Tuning a nanobody against a glutamine amidotransferase domain

The target is a glutamine amidotransferase domain-containing protein from a Candidatus Rokubacteria bacterium, modelled here with this sequence: MDKICILDMGSQYTHLIARRIREHGVYSEILPNNISIDELKRHKPIGIILSGGPSSVYEEKSPQLTEDFFTYTKKEKIPVLGICYGLHLIIHQ

The starting binder is a nanobody of 123 residues: QVQLQESGGGLVQAGGSLRLSCAASERIRGLLITGWFRQAPGREREFLAQIDSDEGYTYYAESVKDRTTISRDNAKNTVYLEMNNLNADDTGIYFCAANVLRVRPRLTAEIYWGQGTQVTVSS

Modelled complex:
């Protein structure tokens, strides 16, 4: 069954995102931002959403991803999308 | 293609107020979060406020929350920013942006930016 994993990076919209995905008949699960890669693999995600709040982007203590996160997602060709956090991430990029 | 158009900028007296509009060229389908940003010359773009089109949850940057209101009119595809007690530091270009999550037919996330509207605060 197709699953979208939502990494909670401190967004007030995380539950709304999960609900909207389920309304389209897609299973979703909210996971901590520091989840180990071994645990993330067990979820077998077809996509990953980074759900972060605006203020977390500008602080040096912003939520971080596990070290090999992008190595894993690139190797498995799993799309990674930014929501809420994406407004601030695009400004920083 | 969706386009965002800001309006309501111009010259404002210090201590005054402004009301900006962000109108989308058509209804944006999906989970839509619209934010307002501003940029003074030589500075990085600064987040001000955001609102979702679904539940209407608002979020404000701490530096402006005491004098700023974001609101929406879904029937007009428009989001508004009102800011009171303006000062010279509020001078800059104000941008709206729409961040849209769509689940079907494919999971996508997109961002649309307006062209910006100039606000100049005079003493």
């Amino acid at each position: 069954m197709d699953k979208i994993c939502i990494l909670d990076m401190g967004s007030q919209y995380t539950h709304l995102i999960a609900r909207r995905i389920r309304e389209h008949g897609v299973y979703s699960e909210i996971l901590p931002n520091n989840i180990s890669i071994d645990e993330l693999k067990r979820h077998k995600p077809i996509g990953i959403i980074l759900s972060g709040g605006p203020s977390s982007v500008y602080e040096e203590k912003s939520p971080q991803l596990t070290e090999d996160f992008f190595t894993y997602t690139k190797k498995e060709k799993i799309p990674v999308l930014g929501i809420c956090y994406g407004l601030h991430l695009i400004i920083h990029q | 293609q969706v386009q965002l158009q800001e309006s309501g900028g111009g010259l404002v007296q210090a201590g005054g107020s402004l009301r900006l509009s962000c109108a989308a060229s058509e209804r944006i389908r999906g989970l839509l979060i619209t934010g307002w940003f501003r940029q003074a010359p030589g500075r990085e773009r600064e987040f001000l406020a955001q609102i979702d089109s679904d539940e209407g949850y608002t979020y404000y940057a701490e530096s402006v929350k005491d004098r700023t209101t974001i609101s929406r009119d879904n029937a007009k595809n428009t989001v508004y920013l009102e800011m009171n007690n303006l000062n010279a530091d509020d001078t800059g270009i104000y941008f709206c942006a729409a961040n849209v999550l769509r689940v079907r037919p494919r999971l996508t996330a997109e961002i649309y930016w307006g062209q910006g509207t100039q606000v100049t605060v005079s003493s």

The site has two kinds of surface. A target helix carries Leu16, Ile17 and Ile21 among the charged or polar Arg19, Arg20, Glu23 and His24, while Ile4, Ile49, Leu81 and Ile83 form a hydrophobic patch on the strands. The nanobody's first two binding loops, CDR1 and CDR2, meet the helix and nearby target Tyr13, and its CDR3 reaches from the helix to the patch. Both chains are numbered sequentially, without an antibody scheme.

All structures and binding outcomes here are computed predictions, not measurements. Each round makes swaps in the parent sequence, the best design so far, and only swaps that improve on it are carried forward.

Round 1 tries A97R+V103L in CDR3. Ala97 has no consistent contact with the target, while Val103 rests on target Ile21 and His24. The predicted change in binding is a decrease. The variant cannot be placed reliably on the target, so there are no contacts to show whether the added charge or the larger leucine is responsible.

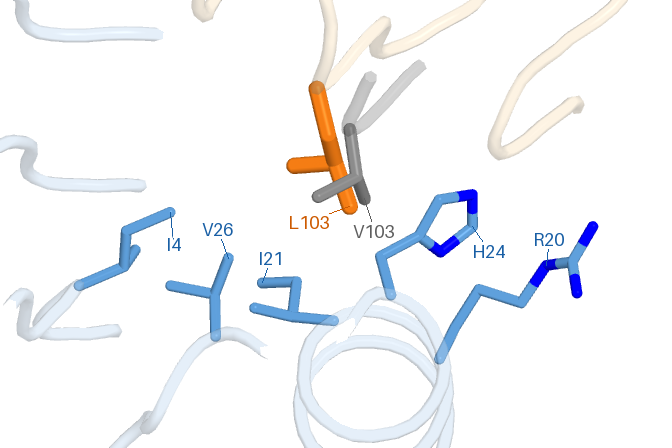
The V103L swap is shown with the old side chain gray, the new one orange, and target residues including Ile21, His24 and Val26 blue. Here and below, any dashes link polar atoms that lie close in one sampled model; a bond that most other predictions lack is treated as absent in the text.

Round 2 tries D54Q+L101I. Asp54 in CDR2 forms a salt bridge with target Arg20, and Leu101 in CDR3 lies against target Ile49 and Ile83. Modelling suggests far poorer binding, and no dependable binding position emerges. Glutamine lacks the charge for a salt bridge, and isoleucine branches closer to the backbone than leucine; either could matter.

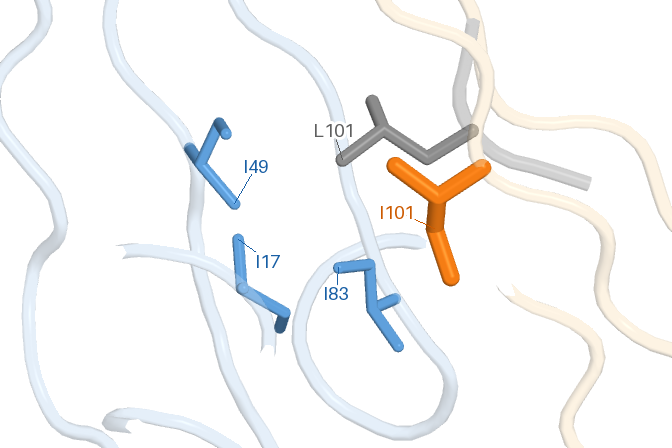
The L101I swap appears with target Ile17, Ile49 and Ile83.

Round 3 tries Y57R+A109F. Tyr57 in CDR2 touches target Tyr13 and makes a backbone hydrogen bond to it, while Ala109 in CDR3 touches target Leu81. The variant is predicted to be a better binder and becomes the parent sequence. Arg57 hydrogen-bonds to the backbone of target Gln12, and Phe109 spreads over target Ile49, Leu81, Ile83 and Ile90. The nanobody also shifts, its Leu32 taking over from Leu31 against target Leu16 and Ile17. Covering more hydrophobic surface may help, but the two swaps cannot be credited separately.

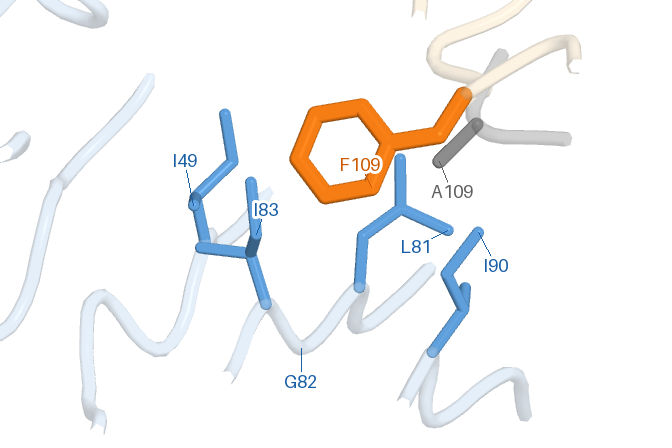
The A109F swap appears with target Ile49, Leu81, Ile83 and Ile90.

Round 4 tries R29L+N99L. Arg29 in CDR1 has no regular partner, and Asn99 in CDR3 now sits against target Leu87. This form is expected to outperform the parent sequence, and both swaps are kept. Leu29 settles on target Glu23 and His24, and Leu99 meets target Leu89. A plausible reading is that one leucine adds contact along the helix while the other suits its nonpolar neighbours better than an amide does.

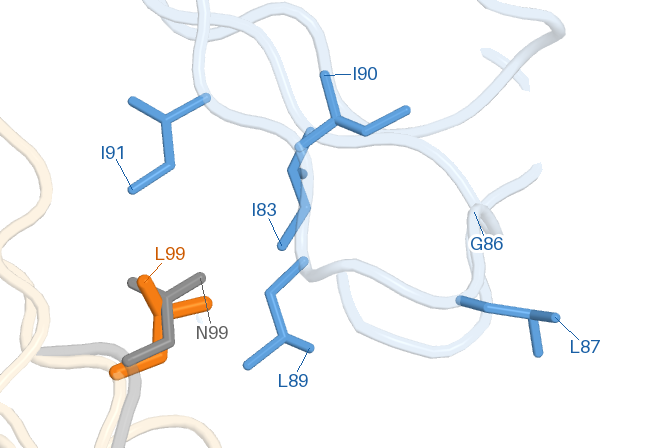
The N99L swap appears with target Ile83, Leu87, Leu89 and Ile90.

Round 5 tries L99Q+T108Y in CDR3. Leu99 contacts target Leu89, and Thr108 only grazes target Leu81. The computed verdict is an impaired binder. Gln99 hardly reaches Leu89, and Tyr108 gains no real contact despite its size. This is consistent with position 99 preferring a nonpolar side chain, though the tyrosine may also carry a cost.

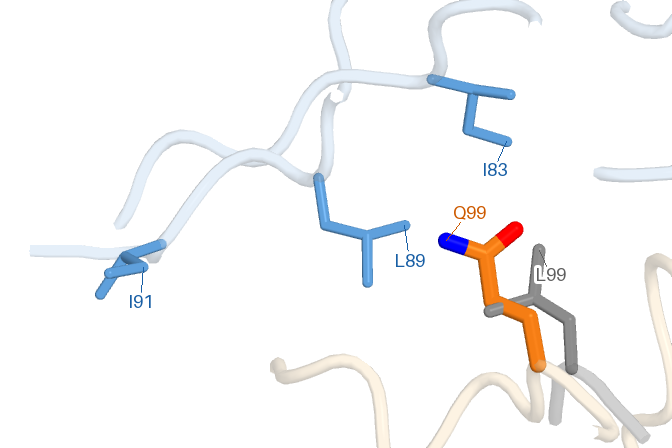
The L99Q swap appears with target Ile83, Leu89 and Ile91.

Round 6 tries L29I+L101K. Leu29 lies on target Glu23 and His24. Leu101 now sits against target Arg20 and Ile21, with a backbone hydrogen bond to His24. Predicted binding shows a large decrease, and the variant has no trustworthy placement. Lysine would put a positive charge beside an arginine and a hydrophobic residue, which seems more disruptive than exchanging leucine for its isomer.

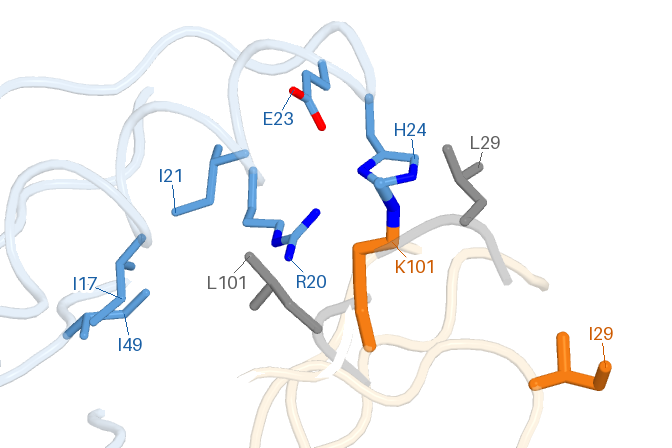
The L29I+L101K swaps appear with target Arg20, Ile21, Glu23 and His24.

Round 7 tries L107D+I111V in CDR3. Leu107 nestles among target Ile4, Gly47, Ile49 and Leu81, and Ile111 touches target Ile91. The calculation suggests much poorer binding and leaves the arrangement of the complex uncertain. Burying a carboxylate in a hydrophobic patch is costly, so Asp107 is the likelier cause, although valine also removes some bulk.

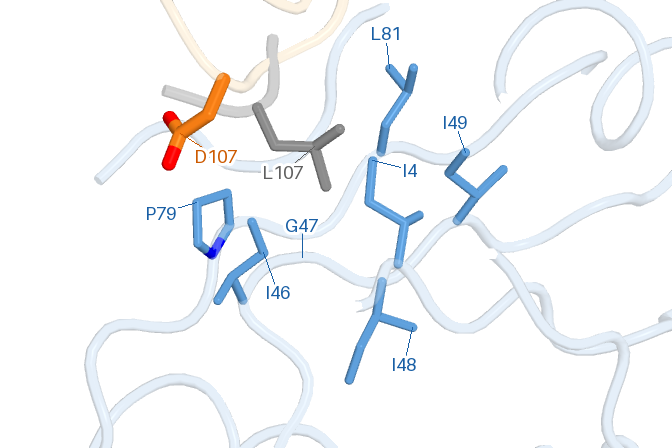
The L107D swap appears with target Ile4, Gly47, Ile49 and Leu81.

Round 8 tries R102K+F109A in CDR3. Arg102 only brushes target His24, while Phe109 covers target Leu81, Ile83 and Ile91. The variant is modelled as a better binder and becomes the parent sequence, with position 109 back to alanine. Lys102 still only brushes His24, and Ala109 keeps just Leu81. Elsewhere, binder Ile33 and Gln50 trade target Tyr13 for Tyr85, and binder Arg57 picks up Tyr13. The local contacts do not explain the gain; perhaps removing the ring lets the rest of the interface settle.

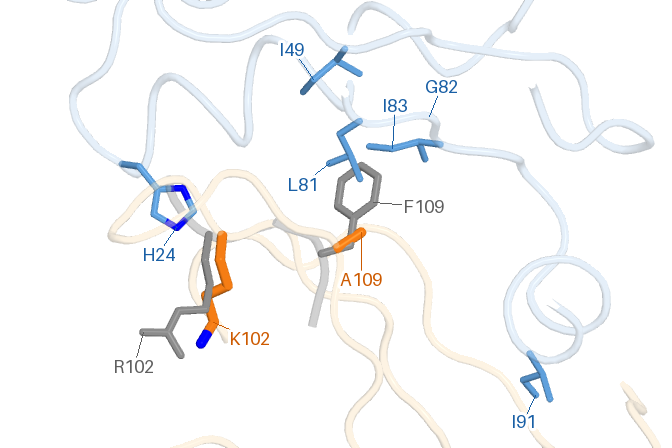
The R102K+F109A swaps appear with target His24, Leu81, Ile83 and Ile91.

Round 9 tries R57Y+L101K. Arg57 engages target Gln12 and Tyr13, and Leu101 contacts target Arg20, Ile21, His24 and Ile49. This form is predicted to perform far worse than the parent sequence, and it finds no convincing position. Tyr57 is accommodated in the starting design, whereas Lys101 now figures in two large losses, so suspicion falls on the lysine.

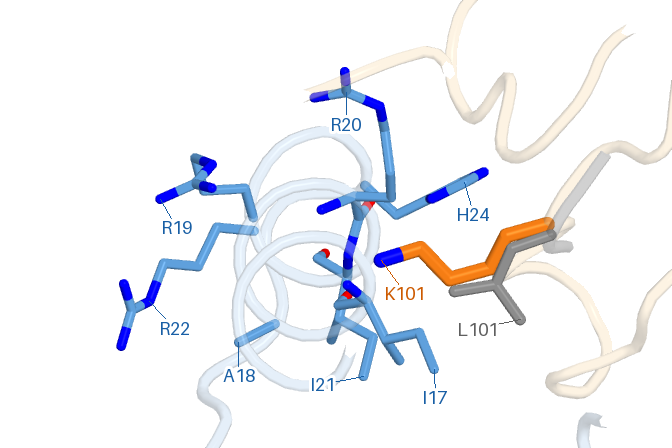
The L101K swap is laid onto the earlier design's pose, with target Ile17, Arg20, Ile21 and His24.

Round 10 tries G30S+D54E. Gly30 in CDR1 makes a backbone hydrogen bond to target Glu23. Asp54 now touches target Leu16 and forms its salt bridge with Arg19. The predicted verdict is a weaker binder. Glu54 keeps that bridge, but Ser30 merely skims target Arg20. Binder Arg27 loses a salt bridge to Glu23, and binder Leu29 leaves target Glu23 and His24. Glycine allows backbone angles that other residues resist, so replacing it may reshape CDR1.

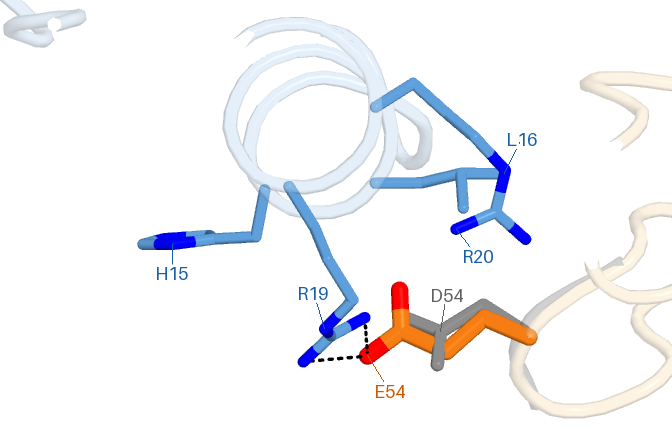
The D54E swap appears with target His15, Leu16, Arg19 and Arg20.

Round 11 tries L31Y+G35H in CDR1. Leu31 makes a backbone hydrogen bond to target Arg20, and Gly35 scarcely meets target Leu87. The computed change in binding is a decrease. Tyr31 preserves the bond and His35 adds one to target His88, but binder Ile33 and Phe47 lose target Leu87, and binder Phe37 loses target Ile91. The histidine may be wedging apart hydrophobic contacts worth more than its new bond.

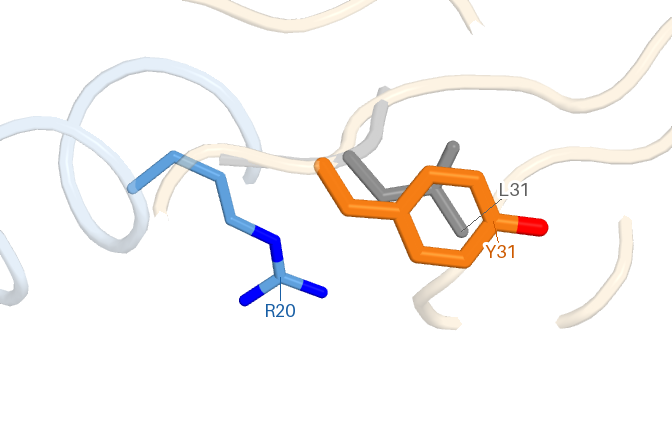
The L31Y swap appears with target Arg20.

Round 12 tries Q50L+R104M. Gln50 in CDR2 hydrogen-bonds to the backbone of target Tyr85 and Leu87, and Arg104 in CDR3 forms a salt bridge with target Asp2. Modelling points to far poorer binding. Leu50 makes only glancing contact with target Tyr13, and Met104 has no lasting partner. Neither side chain can reproduce the polar interactions it replaces, which probably accounts for the loss.

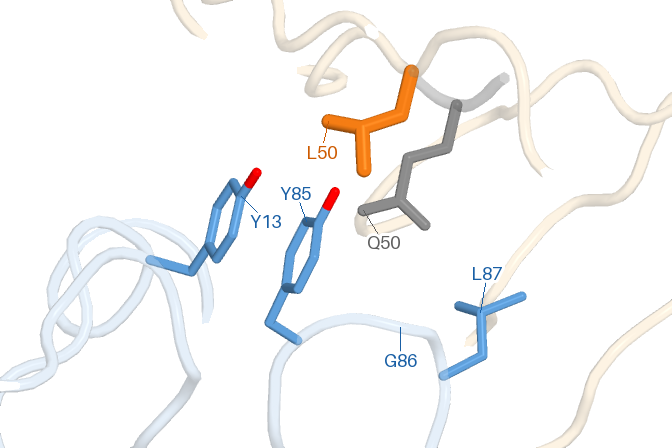
The Q50L swap appears with target Tyr13, Tyr85, Gly86 and Leu87.

Round 13 tries L107T+T108S. Leu107 rests on target Gly47, Ile49 and Leu81, while Thr108 is at the fringe of Leu81. The variant is predicted to be a much worse binder than the parent sequence. Thr107 retains only Ile49, and Ser108 stays marginal. Together with round 7, this suggests that position 107 needs both reach and a nonpolar surface.

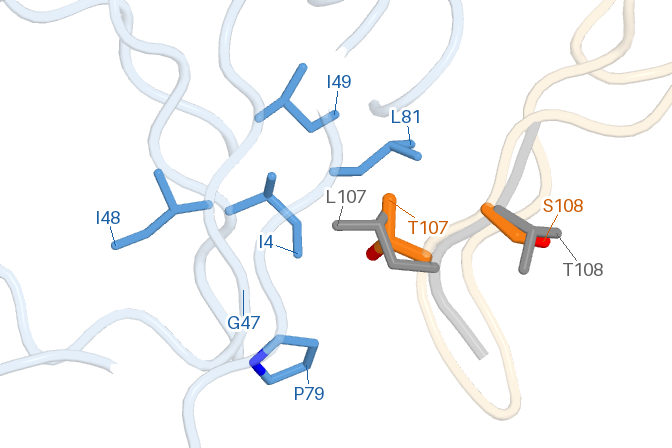
The L107T+T108S swaps appear with target Ile4, Gly47, Ile49 and Leu81.

Round 14 tries G30D+L101Q. Gly30 bonds through its backbone to target Glu23, and Leu101 sits among target Arg20, Ile21 and Ile49. This form is expected to perform far worse than the parent sequence, and its position on the target is unresolved. Aspartate could repel Glu23 or distort the loop, while glutamine would bring a polar group into largely greasy surroundings.

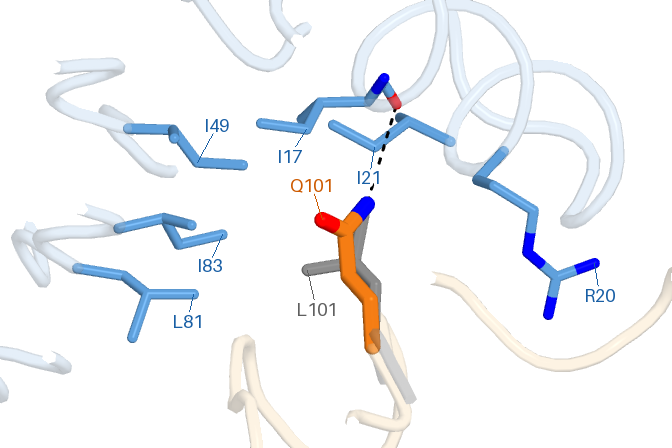
The L101Q swap appears with target Ile17, Arg20, Ile21 and Ile49.

Round 15 tries D54P+Y59I in CDR2. Asp54 touches target Leu16 and pairs with Arg19, and Tyr59 leans on target His88. The modelled verdict is an impaired binder. Pro54 still touches Arg19 and Ile59 still touches His88, but the salt bridge is gone. So are the hydrogen bonds from binder Gly30 to target Glu23 and from binder Gln50 to target Tyr85. Lost charge and a stiffer backbone may both contribute.

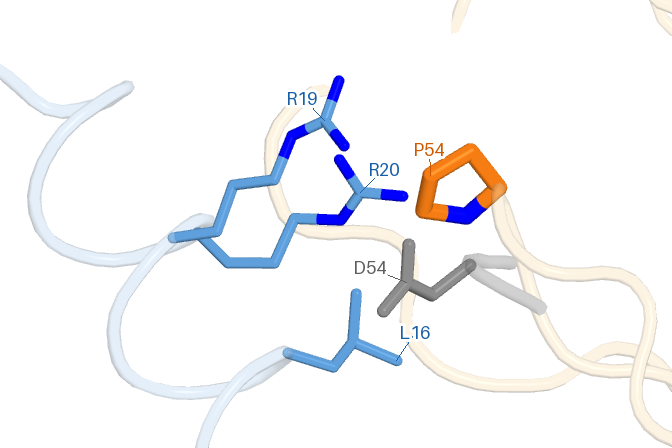
The D54P swap appears with target Leu16, Arg19 and Arg20.

Round 16 tries G30W+K102S. Gly30 holds its backbone bond to target Glu23, and Lys102 lightly touches target His24. The predicted change in binding is a large decrease. Ser102 remains peripheral, Trp30 only grazes target Arg20, and binder Arg27 and Leu29 lose the same contacts as in round 10. Seeing this with both a small and a large side chain suggests that the loop depends on glycine itself.

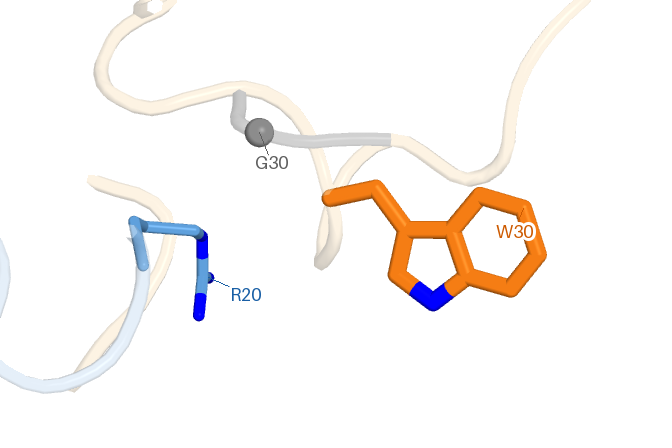
The G30W swap appears with target Arg20, the old binder laid onto the new pose.

Round 17 tries G30Y+D54T. Gly30 bonds to target Glu23, and Asp54 contacts target Leu16 and Arg19. The calculation suggests poorer binding. Tyr30 finds no stable contact, and Thr54 makes a hydrogen bond to target Arg20 in place of the Arg19 salt bridge. Binder Arg27 and Leu29 again lose Glu23, so a disturbed CDR1 and the missing charge are both plausible causes.

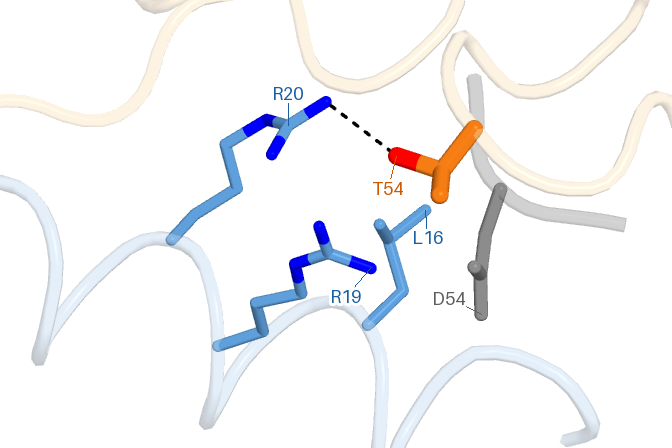
The D54T swap appears with target Leu16, Arg19 and Arg20.

Round 18 tries R27K+L99W. Arg27 in CDR1 pairs with target Glu23 while lying near the like-charged Arg20, and Leu99 now contacts target Ile90. The variant is predicted to be a far worse binder than the parent sequence. Lys27 holds no steady contact, Trp99 just skims target His88, and binder Leu29 and Gly30 lose Glu23. Lysine may lack arginine's reach, and tryptophan may be too bulky for its place.

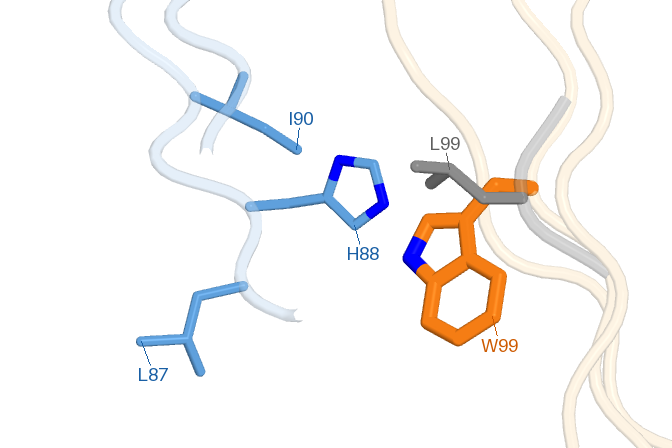
The L99W swap appears with target Leu87, His88 and Ile90.

The best design overall comes from round 8 and differs from the start by R29L+Y57R+N99L+R102K. It is predicted to bind far better than the starting nanobody, with moderate confidence in the modelled interface. Its sequence is: QVQLQESGGGLVQAGGSLRLSCAASERILGLLITGWFRQAPGREREFLAQIDSDEGRTYYAESVKDRTTISRDNAKNTVYLEMNNLNADDTGIYFCAALVLKVRPRLTAEIYWGQGTQVTVSS

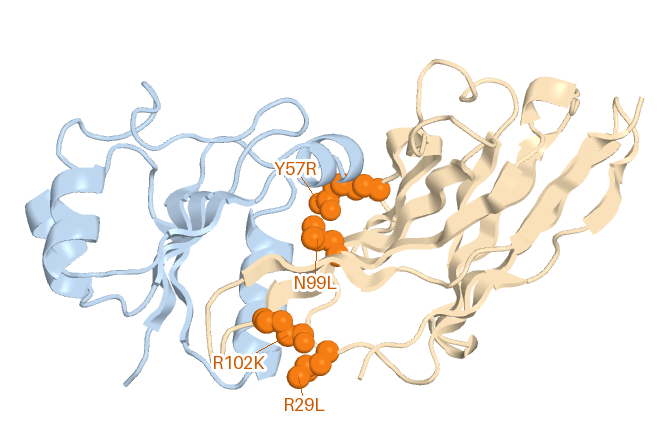
The whole final complex shows the target in pale blue and the binder in pale orange, with side chains that differ from the start as orange spheres.

For this target, the predictions favor a CDR3 with medium-sized hydrophobic side chains: Leu101 against target Arg20, Ile21 and Ile49, Leu107 on the strand patch, and Leu99 beside target Ile90. Alanine suffices at position 109, and framework residues Phe37, Phe47 and Trp113 cover target Leu87, His88 and Ile91. Along the helix, they favor a CDR1 with Leu29 and Leu32 for packing and glycine at position 30.

Around these contacts, the predictions favor matched polar partners: binder Arg27 with target Glu23, binder Asp54 with target Arg19, binder Arg104 with target Asp2, and binder Gln50 and Arg57 with the target's backbone. They disfavor polar or charged residues at positions 99, 101 and 107, tryptophan at 99, side chains at 30, and loss of those polar pairings. Even isoleucine at 101 is suspect. Because every round changes two residues, each preference is an inference, firmest where several different swaps agree, as at positions 30, 54, 101 and 107.